Student: How does an antibody grip a site that mixes charged side chains, exposed backbone and a small hydrophobic patch? The target is a spore coat protein U/FanG domain-containing protein.

Target sequence: MCAASSAGAQSFAYSGNATLGVRVVIANLCSAGSAGAGSTAIAFGKLDFGTHASLSSALSGRGGAGQAGIRVQCAVGVPYRVVLGAGDNDAGPQRRLKGPSGAFVRYGLYSDASLSRPWTEAAPVARAGTGAEEVIPVYAAIEPQATPAAGVYRDTVKVTIQW

Starting Fv: VH: QVQLVESGGGVVQPGRSLRLSCAASGFTVSKYNMHWIRQSPGKGLEWVAIINAKFNIQYYADSVKGRFTISRDNSKNTLYLQMNSLRAEDTAVYYCAKSPGTGKDSSGYMDVWGQGTTVTVSS VL: DIQMTQSPSTLSTSVGDRVTITCRASQSVRDYLAWYQQKPGKAPKLLIYKASTLQSGVPSRFSGSGSGTEFTLTISSLQPDDFATYYCQQDSGDVTFGQGTKLEIK

Backbone model:
């Protein structure tokens, strides 16, 4: 049972005045992204392959530097894992972008610039906290394949941080 | 036997362009991940770009993205680095390098390096 | 970016000495670490890959160890040909190099 993220910064149900025993417990702590107050889902941005006339050549994408990227902050030395879901349009282990009626584009996500280490649900990326916010890059590729009908092709990938 | 030879370096003014070449012998450039790495006194060794053999896809260091283009000509077995909008901080020795392994066994470390070509960007 | 920090920056040493150079990564790079040797005016030469695997043709006095964030290059008995600068490099995600360790004659 993951506890829900805080519903919002500075929301208080009640207040009162009493004698309170004071204690501190130092525990492992991680946070993901810079989510605002409330229960709004964290969005790490958009990885966009751009506009193309055909898929006869491979296409690349990269999230991380600048706008898009997986943002994690964990206390120094706290081990954590980043799991990327299969997306909303997968066919087994194969991720797909969905477009006009019945059309899909296959794509892959990787943890490295050499595109040698697929980032699947079964292959999470392990890191250790530095105390500061870290941006973890995501490398993406569309292999050559039959060019589908014109249109916009999209997918959404769930990111899970485990510690 | 396996060799990489860079050429095309020189002295250029800021804002200008330069194209580096890397002639490969003893192996087929298109089968291996190929890189450009540069070295300067202020920043040491800095990875610049990769062209991935499996997908023929390129990635760049943030410092050069949008200005530099890595490419290859398989008929000449040659790797290129097109450098546009050059800045003083691009001054370095530029190496091309090969990673070992093909297909699913490809890698991101470099087993063969060229001798380098010097690019100086100054007024 | 995963930063690679080498120590020491410069090491004065004598032929026959055992030399240890360390490389620390700002994040776990698992065993995706390589070591290179560079002599003045020449390109880097691969010594070690996957943290501990000796490249073909590299003398057995070189060894590498470590995983995660801490790595060590060891030269068991320094030879005159070993005076050079040594670099670590990770490729767990992007590619980054350490700042180098220069071995000098004492």

Tutor: Every structure and binding verdict here is a prediction, with no experiment behind it. Numbering runs sequentially along each chain. Antibody residues are marked heavy or light; unmarked residues are the target's.

Student: The first candidate is light Ser28→Asp/Asp91→Ser/Gly93→Ser. Light Ser28 has no stable contact, while the backbones of light Asp91 and Gly93 hydrogen-bond to target Arg117 and Ala113 respectively. Does binding improve, decline or hold?

Tutor: It likely improves, making this the template for further mutations. Light Asp28 rests against Arg127 and bonds to Ala128's backbone, taking over from light Gln27. Light Ser93 keeps the Ala113 bond and adds Pro137, while light Ser91 only grazes the target. An acid beside arginine plausibly helps, though no mutation is isolated.

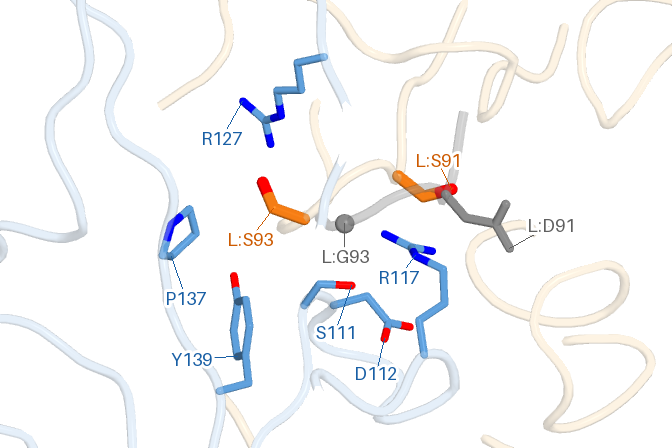
Light Gly93→Ser/Asp91→Ser near Asp112, Arg117 and Pro137, with old side chains gray, new ones orange and target residues blue. Dashes in these pictures mark polar contacts in a single prediction; the discussion ignores those that don't recur across predictions.

Student: How does light Arg30→Glu/Val95→Trp compare with the template? Light Arg30 grazes Ala126, and light Val95 has no lasting partner.

Tutor: It is predicted to bind more tightly and becomes the template. Light Trp95 lies against Ala113 and Ser114, light Glu30 brushes Ala126 and Arg127, and light Ser92 gains a bond to Arg127. Filling space and removing a positive charge near Arg127 may both contribute.

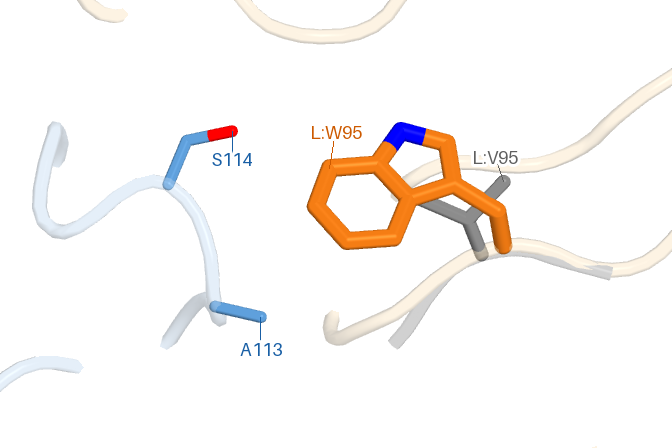
Light Val95→Trp beside target Ala113 and Ser114.

Student: Does heavy Phe55→Leu/Lys104→Tyr make a better or worse binder? The phenylalanine contacts Tyr110, Leu115 and Glu143; the lysine lies against Arg117.

Tutor: A worse one, by prediction, so the template stays. Heavy Tyr104 still meets Arg117, but heavy Leu55 misses Tyr110. Giving up that contact with nothing in return may be the cost.

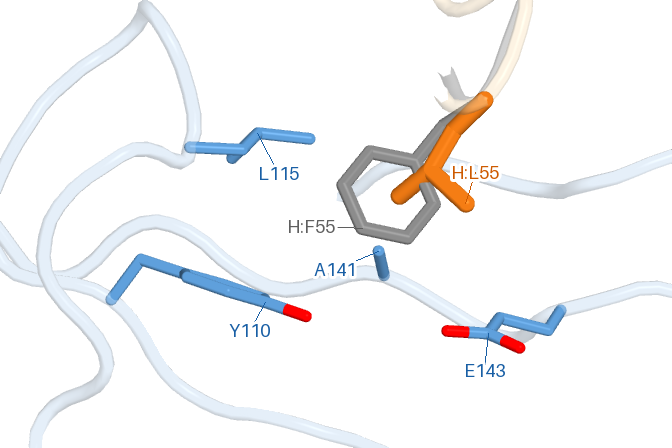
Heavy Phe55→Leu with target Tyr110, Leu115 and Glu143.

Student: Estimate the effect of heavy Ile50→Met/Lys104→Asn with light Ser92→Asn. Heavy Ile50 skims Ala113 and Ser114, heavy Lys104 meets Arg117, and light Ser92 bonds to Arg117 and Arg127.

Tutor: Binding likely holds, and the template is unchanged. Heavy Met50 contacts Ser114, and both asparagines preserve their predecessors' contacts, which may explain the tolerance. The salt bridge from heavy Asp62 to Arg62 does disappear.

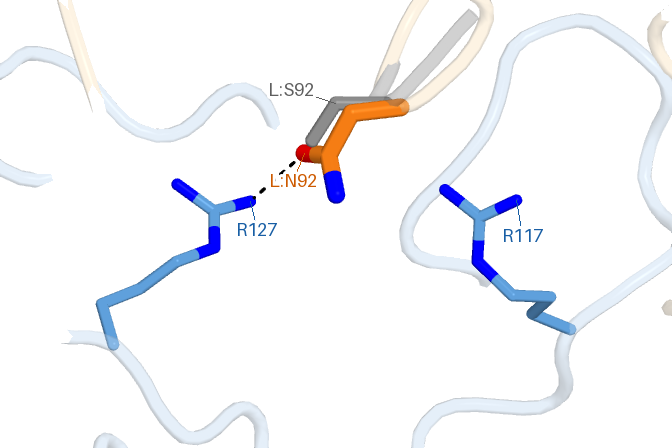
Light Ser92→Asn with target Arg117 and Arg127.

Student: How does heavy Lys104→Tyr/Ser107→Asp bind? The lysine touches Arg117, while the serine bonds to Ser116 and, through its backbone, Ser114.

Tutor: Far more weakly than the template, the prediction says, so it is dropped. No reliable pose emerges, leaving no contacts to explain why. Heavy Tyr104 also appears in a milder loss, which casts some suspicion on the aspartate.

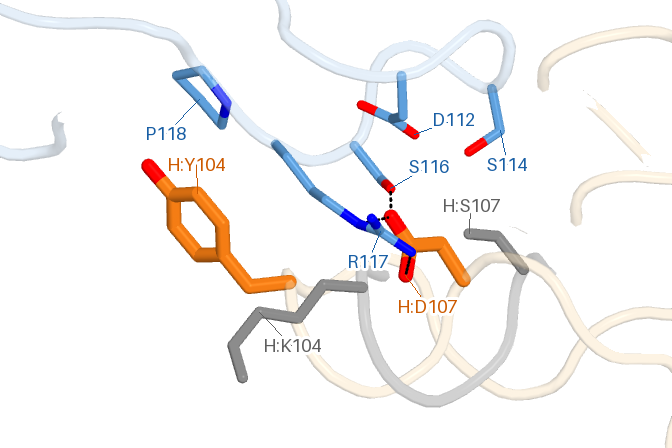
Heavy Lys104→Tyr/Ser107→Asp with target Asp112, Ser114, Ser116 and Arg117.

Student: Is heavy Gly103→Glu with light Ser92→Arg better or worse? The glycine brushes Ser116; the serine bonds to Arg127 and, by its backbone, Arg117.

Tutor: Worse as modelled, and not kept. Heavy Glu103 still only brushes Ser116. Light Arg92 retains the backbone bond but trades the Arg127 bond for a nearby like charge, suggesting repulsion.

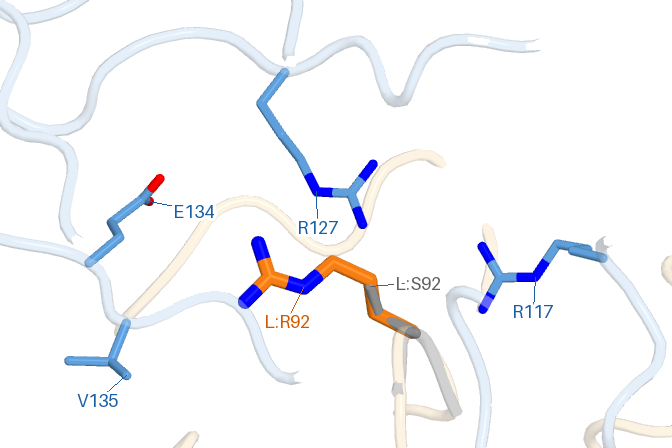
Light Ser92→Arg with target Arg117, Arg127 and Glu134.

Student: What does heavy Ile57→Arg with light Asp28→Thr/Ser92→Gln do? The isoleucine nestles against Ala58, Leu59, Ser60, Leu115 and Ala141. The aspartate holds Arg127 and Ala128, and the serine Arg117 and Arg127.

Tutor: It likely impairs binding severely, so the template stands. Forcing a charge into a largely hydrophobic patch could be responsible, but without a trustworthy pose that is conjecture.

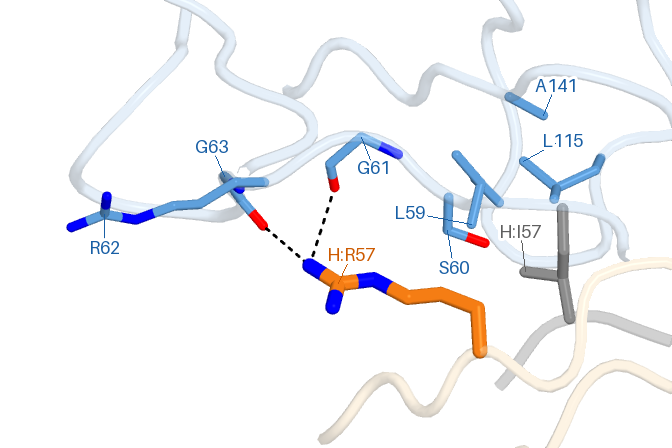
Heavy Ile57→Arg with target Leu59, Ser60, Leu115 and Ala141.

Student: Compare heavy Ser107→Gly plus light Tyr32→Ala/Ser93→Asn with the template. Heavy Ser107 bonds to Ser114 and Ser116, light Tyr32 leans on Arg117, and light Ser93 meets Ala113 and Pro137.

Tutor: Expected binding is much weaker, and the candidate is discarded. Its placement is too uncertain to read. Glycine removes a hydroxyl, alanine removes a ring and asparagine adds bulk; any of these could matter.

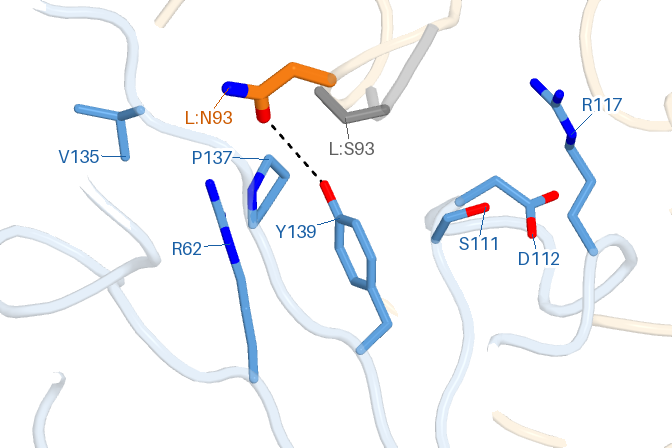
Light Ser93→Asn with target Asp112, Pro137 and Tyr139.

Student: Is heavy Phe55→Met/Tyr59→Leu with light Glu30→Trp better or worse? Heavy Phe55 touches Tyr110, Leu115 and Glu143, and light Glu30 grazes Ala126 and Arg127. Heavy Tyr59 contacts Ser60, Arg62, Ala113, Leu115 and Tyr139, and bonds to the backbones of Gly61 and Ala140.

Tutor: A worse binder is predicted, so nothing carries forward. Heavy Met55 keeps its neighbors and light Trp30 gains packing, but heavy Leu59 retains only Ala113, and light Ser92 loses its Arg127 bond. Losing the tyrosine's network probably outweighs the gains.

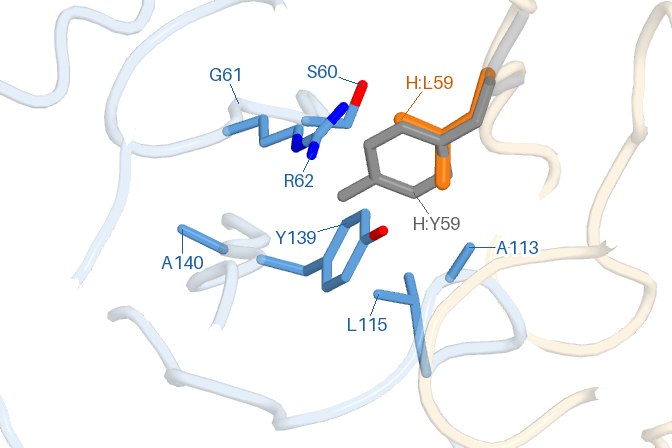
Heavy Tyr59→Leu with target Gly61, Ala113, Tyr139 and Ala140.

Student: Estimate heavy Tyr59→His/Ser107→Lys with light Trp95→Tyr. The original tyrosine holds that same network, the serine Ser114 and Ser116, and the tryptophan Ala113 and Ser114.

Tutor: Binding likely falls sharply, and the template remains. Three contact residues change together and no dependable pose results, so the cause is unresolved.

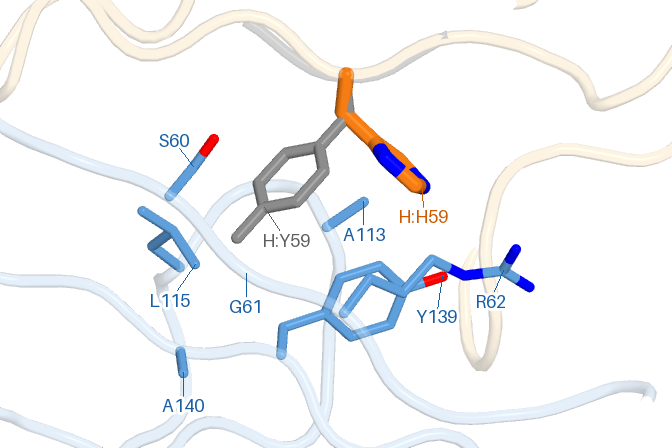
Heavy Tyr59→His, laid onto the template's pose, with target Gly61, Leu115, Tyr139 and Ala140.

Student: How does light Asp28→Ser/Asp94→Ile compare? Light Asp28 lies along Arg127 and bonds to it and Ala128; light Asp94 skims Arg62, Ala113 and Tyr139.

Tutor: It is computed to bind more weakly and is set aside. Light Ser28 makes backbone bonds to Arg127 and Glu134 but loses the packing and the Ala128 bond. Light Ile94 gains a backbone bond to Tyr139, while bonds from heavy Ser107 to Ser114 and light Ser93 to Ala113 vanish. Both acids sit near target arginines, so removing either might hurt.

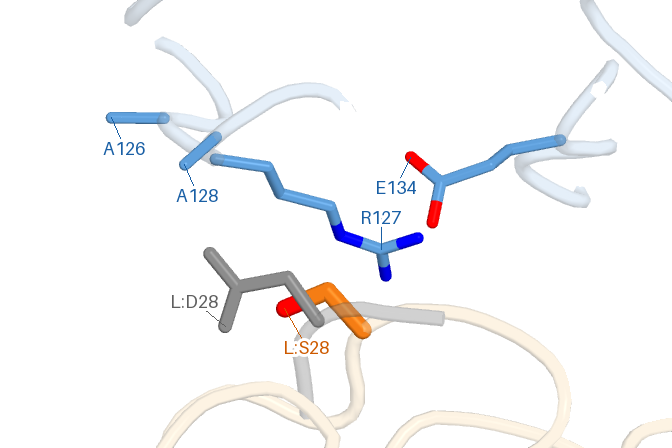
Light Asp28→Ser with target Arg127, Ala128 and Glu134.

Student: Does heavy Ile57→Arg/Tyr59→Phe give a better or worse binder? Both original residues touch Leu115, with the isoleucine also reaching Ala141 and the tyrosine bonding to Gly61 and Ala140.

Tutor: A far worse one in the prediction, so it is not adopted. Heavy Arg57 loses Leu115 and Ala141. Heavy Phe59 keeps most of its packing but, lacking a hydroxyl, neither bond. Both losses plausibly count.

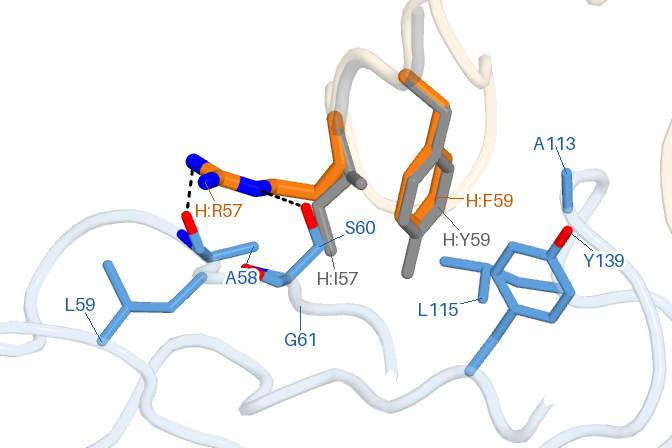
Heavy Ile57→Arg/Tyr59→Phe with target Ala58, Ser60, Leu115 and Tyr139.

Student: What is the effect of heavy Asn52→Tyr/Thr102→Leu? The asparagine bonds to Ser114's backbone, and the threonine just reaches Ser116.

Tutor: It likely impairs binding greatly, leaving the template in place. A bulky ring may not fit where the small amide meets the loop, though there is no credible pose to confirm it.

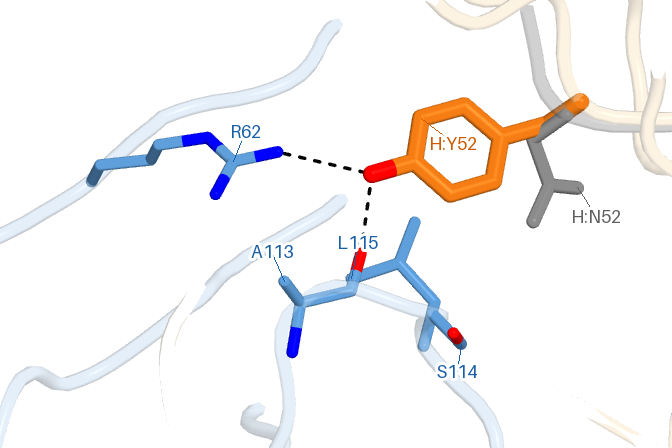
Heavy Asn52→Tyr with target Ala113, Ser114 and Leu115.

Student: How does heavy Lys54→Arg/Phe55→Arg bind? The lysine has no steady partner; the phenylalanine contacts Tyr110, Leu115 and Glu143.

Tutor: More tightly, as predicted, and it becomes the template. Both arginines form salt bridges with Glu143. Heavy Arg54 takes over Tyr110, adding a hydrogen bond, heavy Arg55 reaches Pro144, and heavy Asn52 picks up Leu115. Charge pairing seems to repay the loss of the ring, though neither mutation is tested alone.

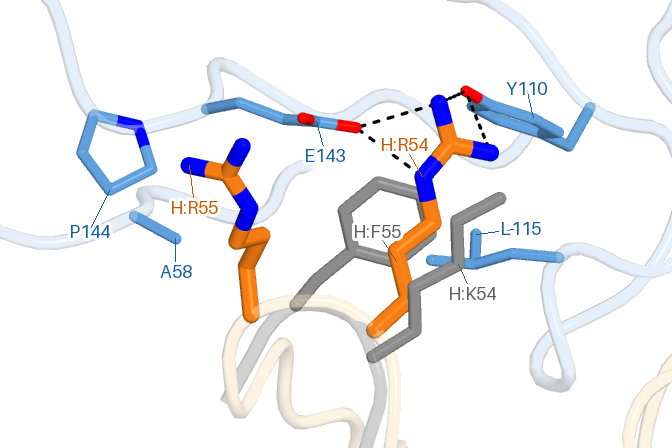
Heavy Lys54→Arg/Phe55→Arg with target Tyr110, Glu143 and Pro144.

Student: Which design is best overall?

Tutor: That one, with far better predicted binding than the start and a confidently modelled interface. It carries heavy Lys54→Arg/Phe55→Arg and light Ser28→Asp/Arg30→Glu/Asp91→Ser/Gly93→Ser/Val95→Trp.

Final Fv: VH: QVQLVESGGGVVQPGRSLRLSCAASGFTVSKYNMHWIRQSPGKGLEWVAIINARRNIQYYADSVKGRFTISRDNSKNTLYLQMNSLRAEDTAVYYCAKSPGTGKDSSGYMDVWGQGTTVTVSS VL: DIQMTQSPSTLSTSVGDRVTITCRASQDVEDYLAWYQQKPGKAPKLLIYKASTLQSGVPSRFSGSGSGTEFTLTISSLQPDDFATYYCQQSSSDWTFGQGTKLEIK

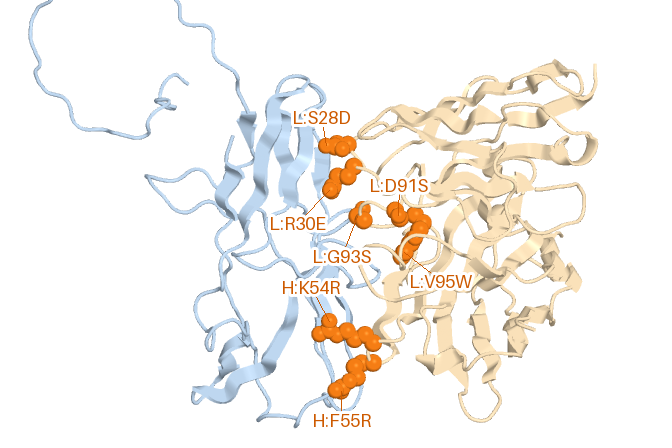
The final complex, with the target pale blue, the binder pale orange and side chains that differ from the start as orange spheres.

Student: What does this target want from a binder?

Tutor: The predictions favor matched charges around a snug center: arginines at heavy 54 and 55 for Glu143, and acids at light 28 and 30 for Arg127. Between them, hydrophobic heavy Ile57 covers Leu115 and Ala141, while heavy Tyr59 supplies both a ring and a hydroxyl. The target loop from Ala113 to Arg117 appears to suit small polar residues at heavy 52 and 107 and light 92 and 93, flanked by aromatics at light 32 and 95.

They disfavor arginine at heavy 57 or light 92, replacing heavy Tyr59 or heavy Ser107, and bulk at heavy 52. Because every candidate combines mutations, each single-position preference remains an inference.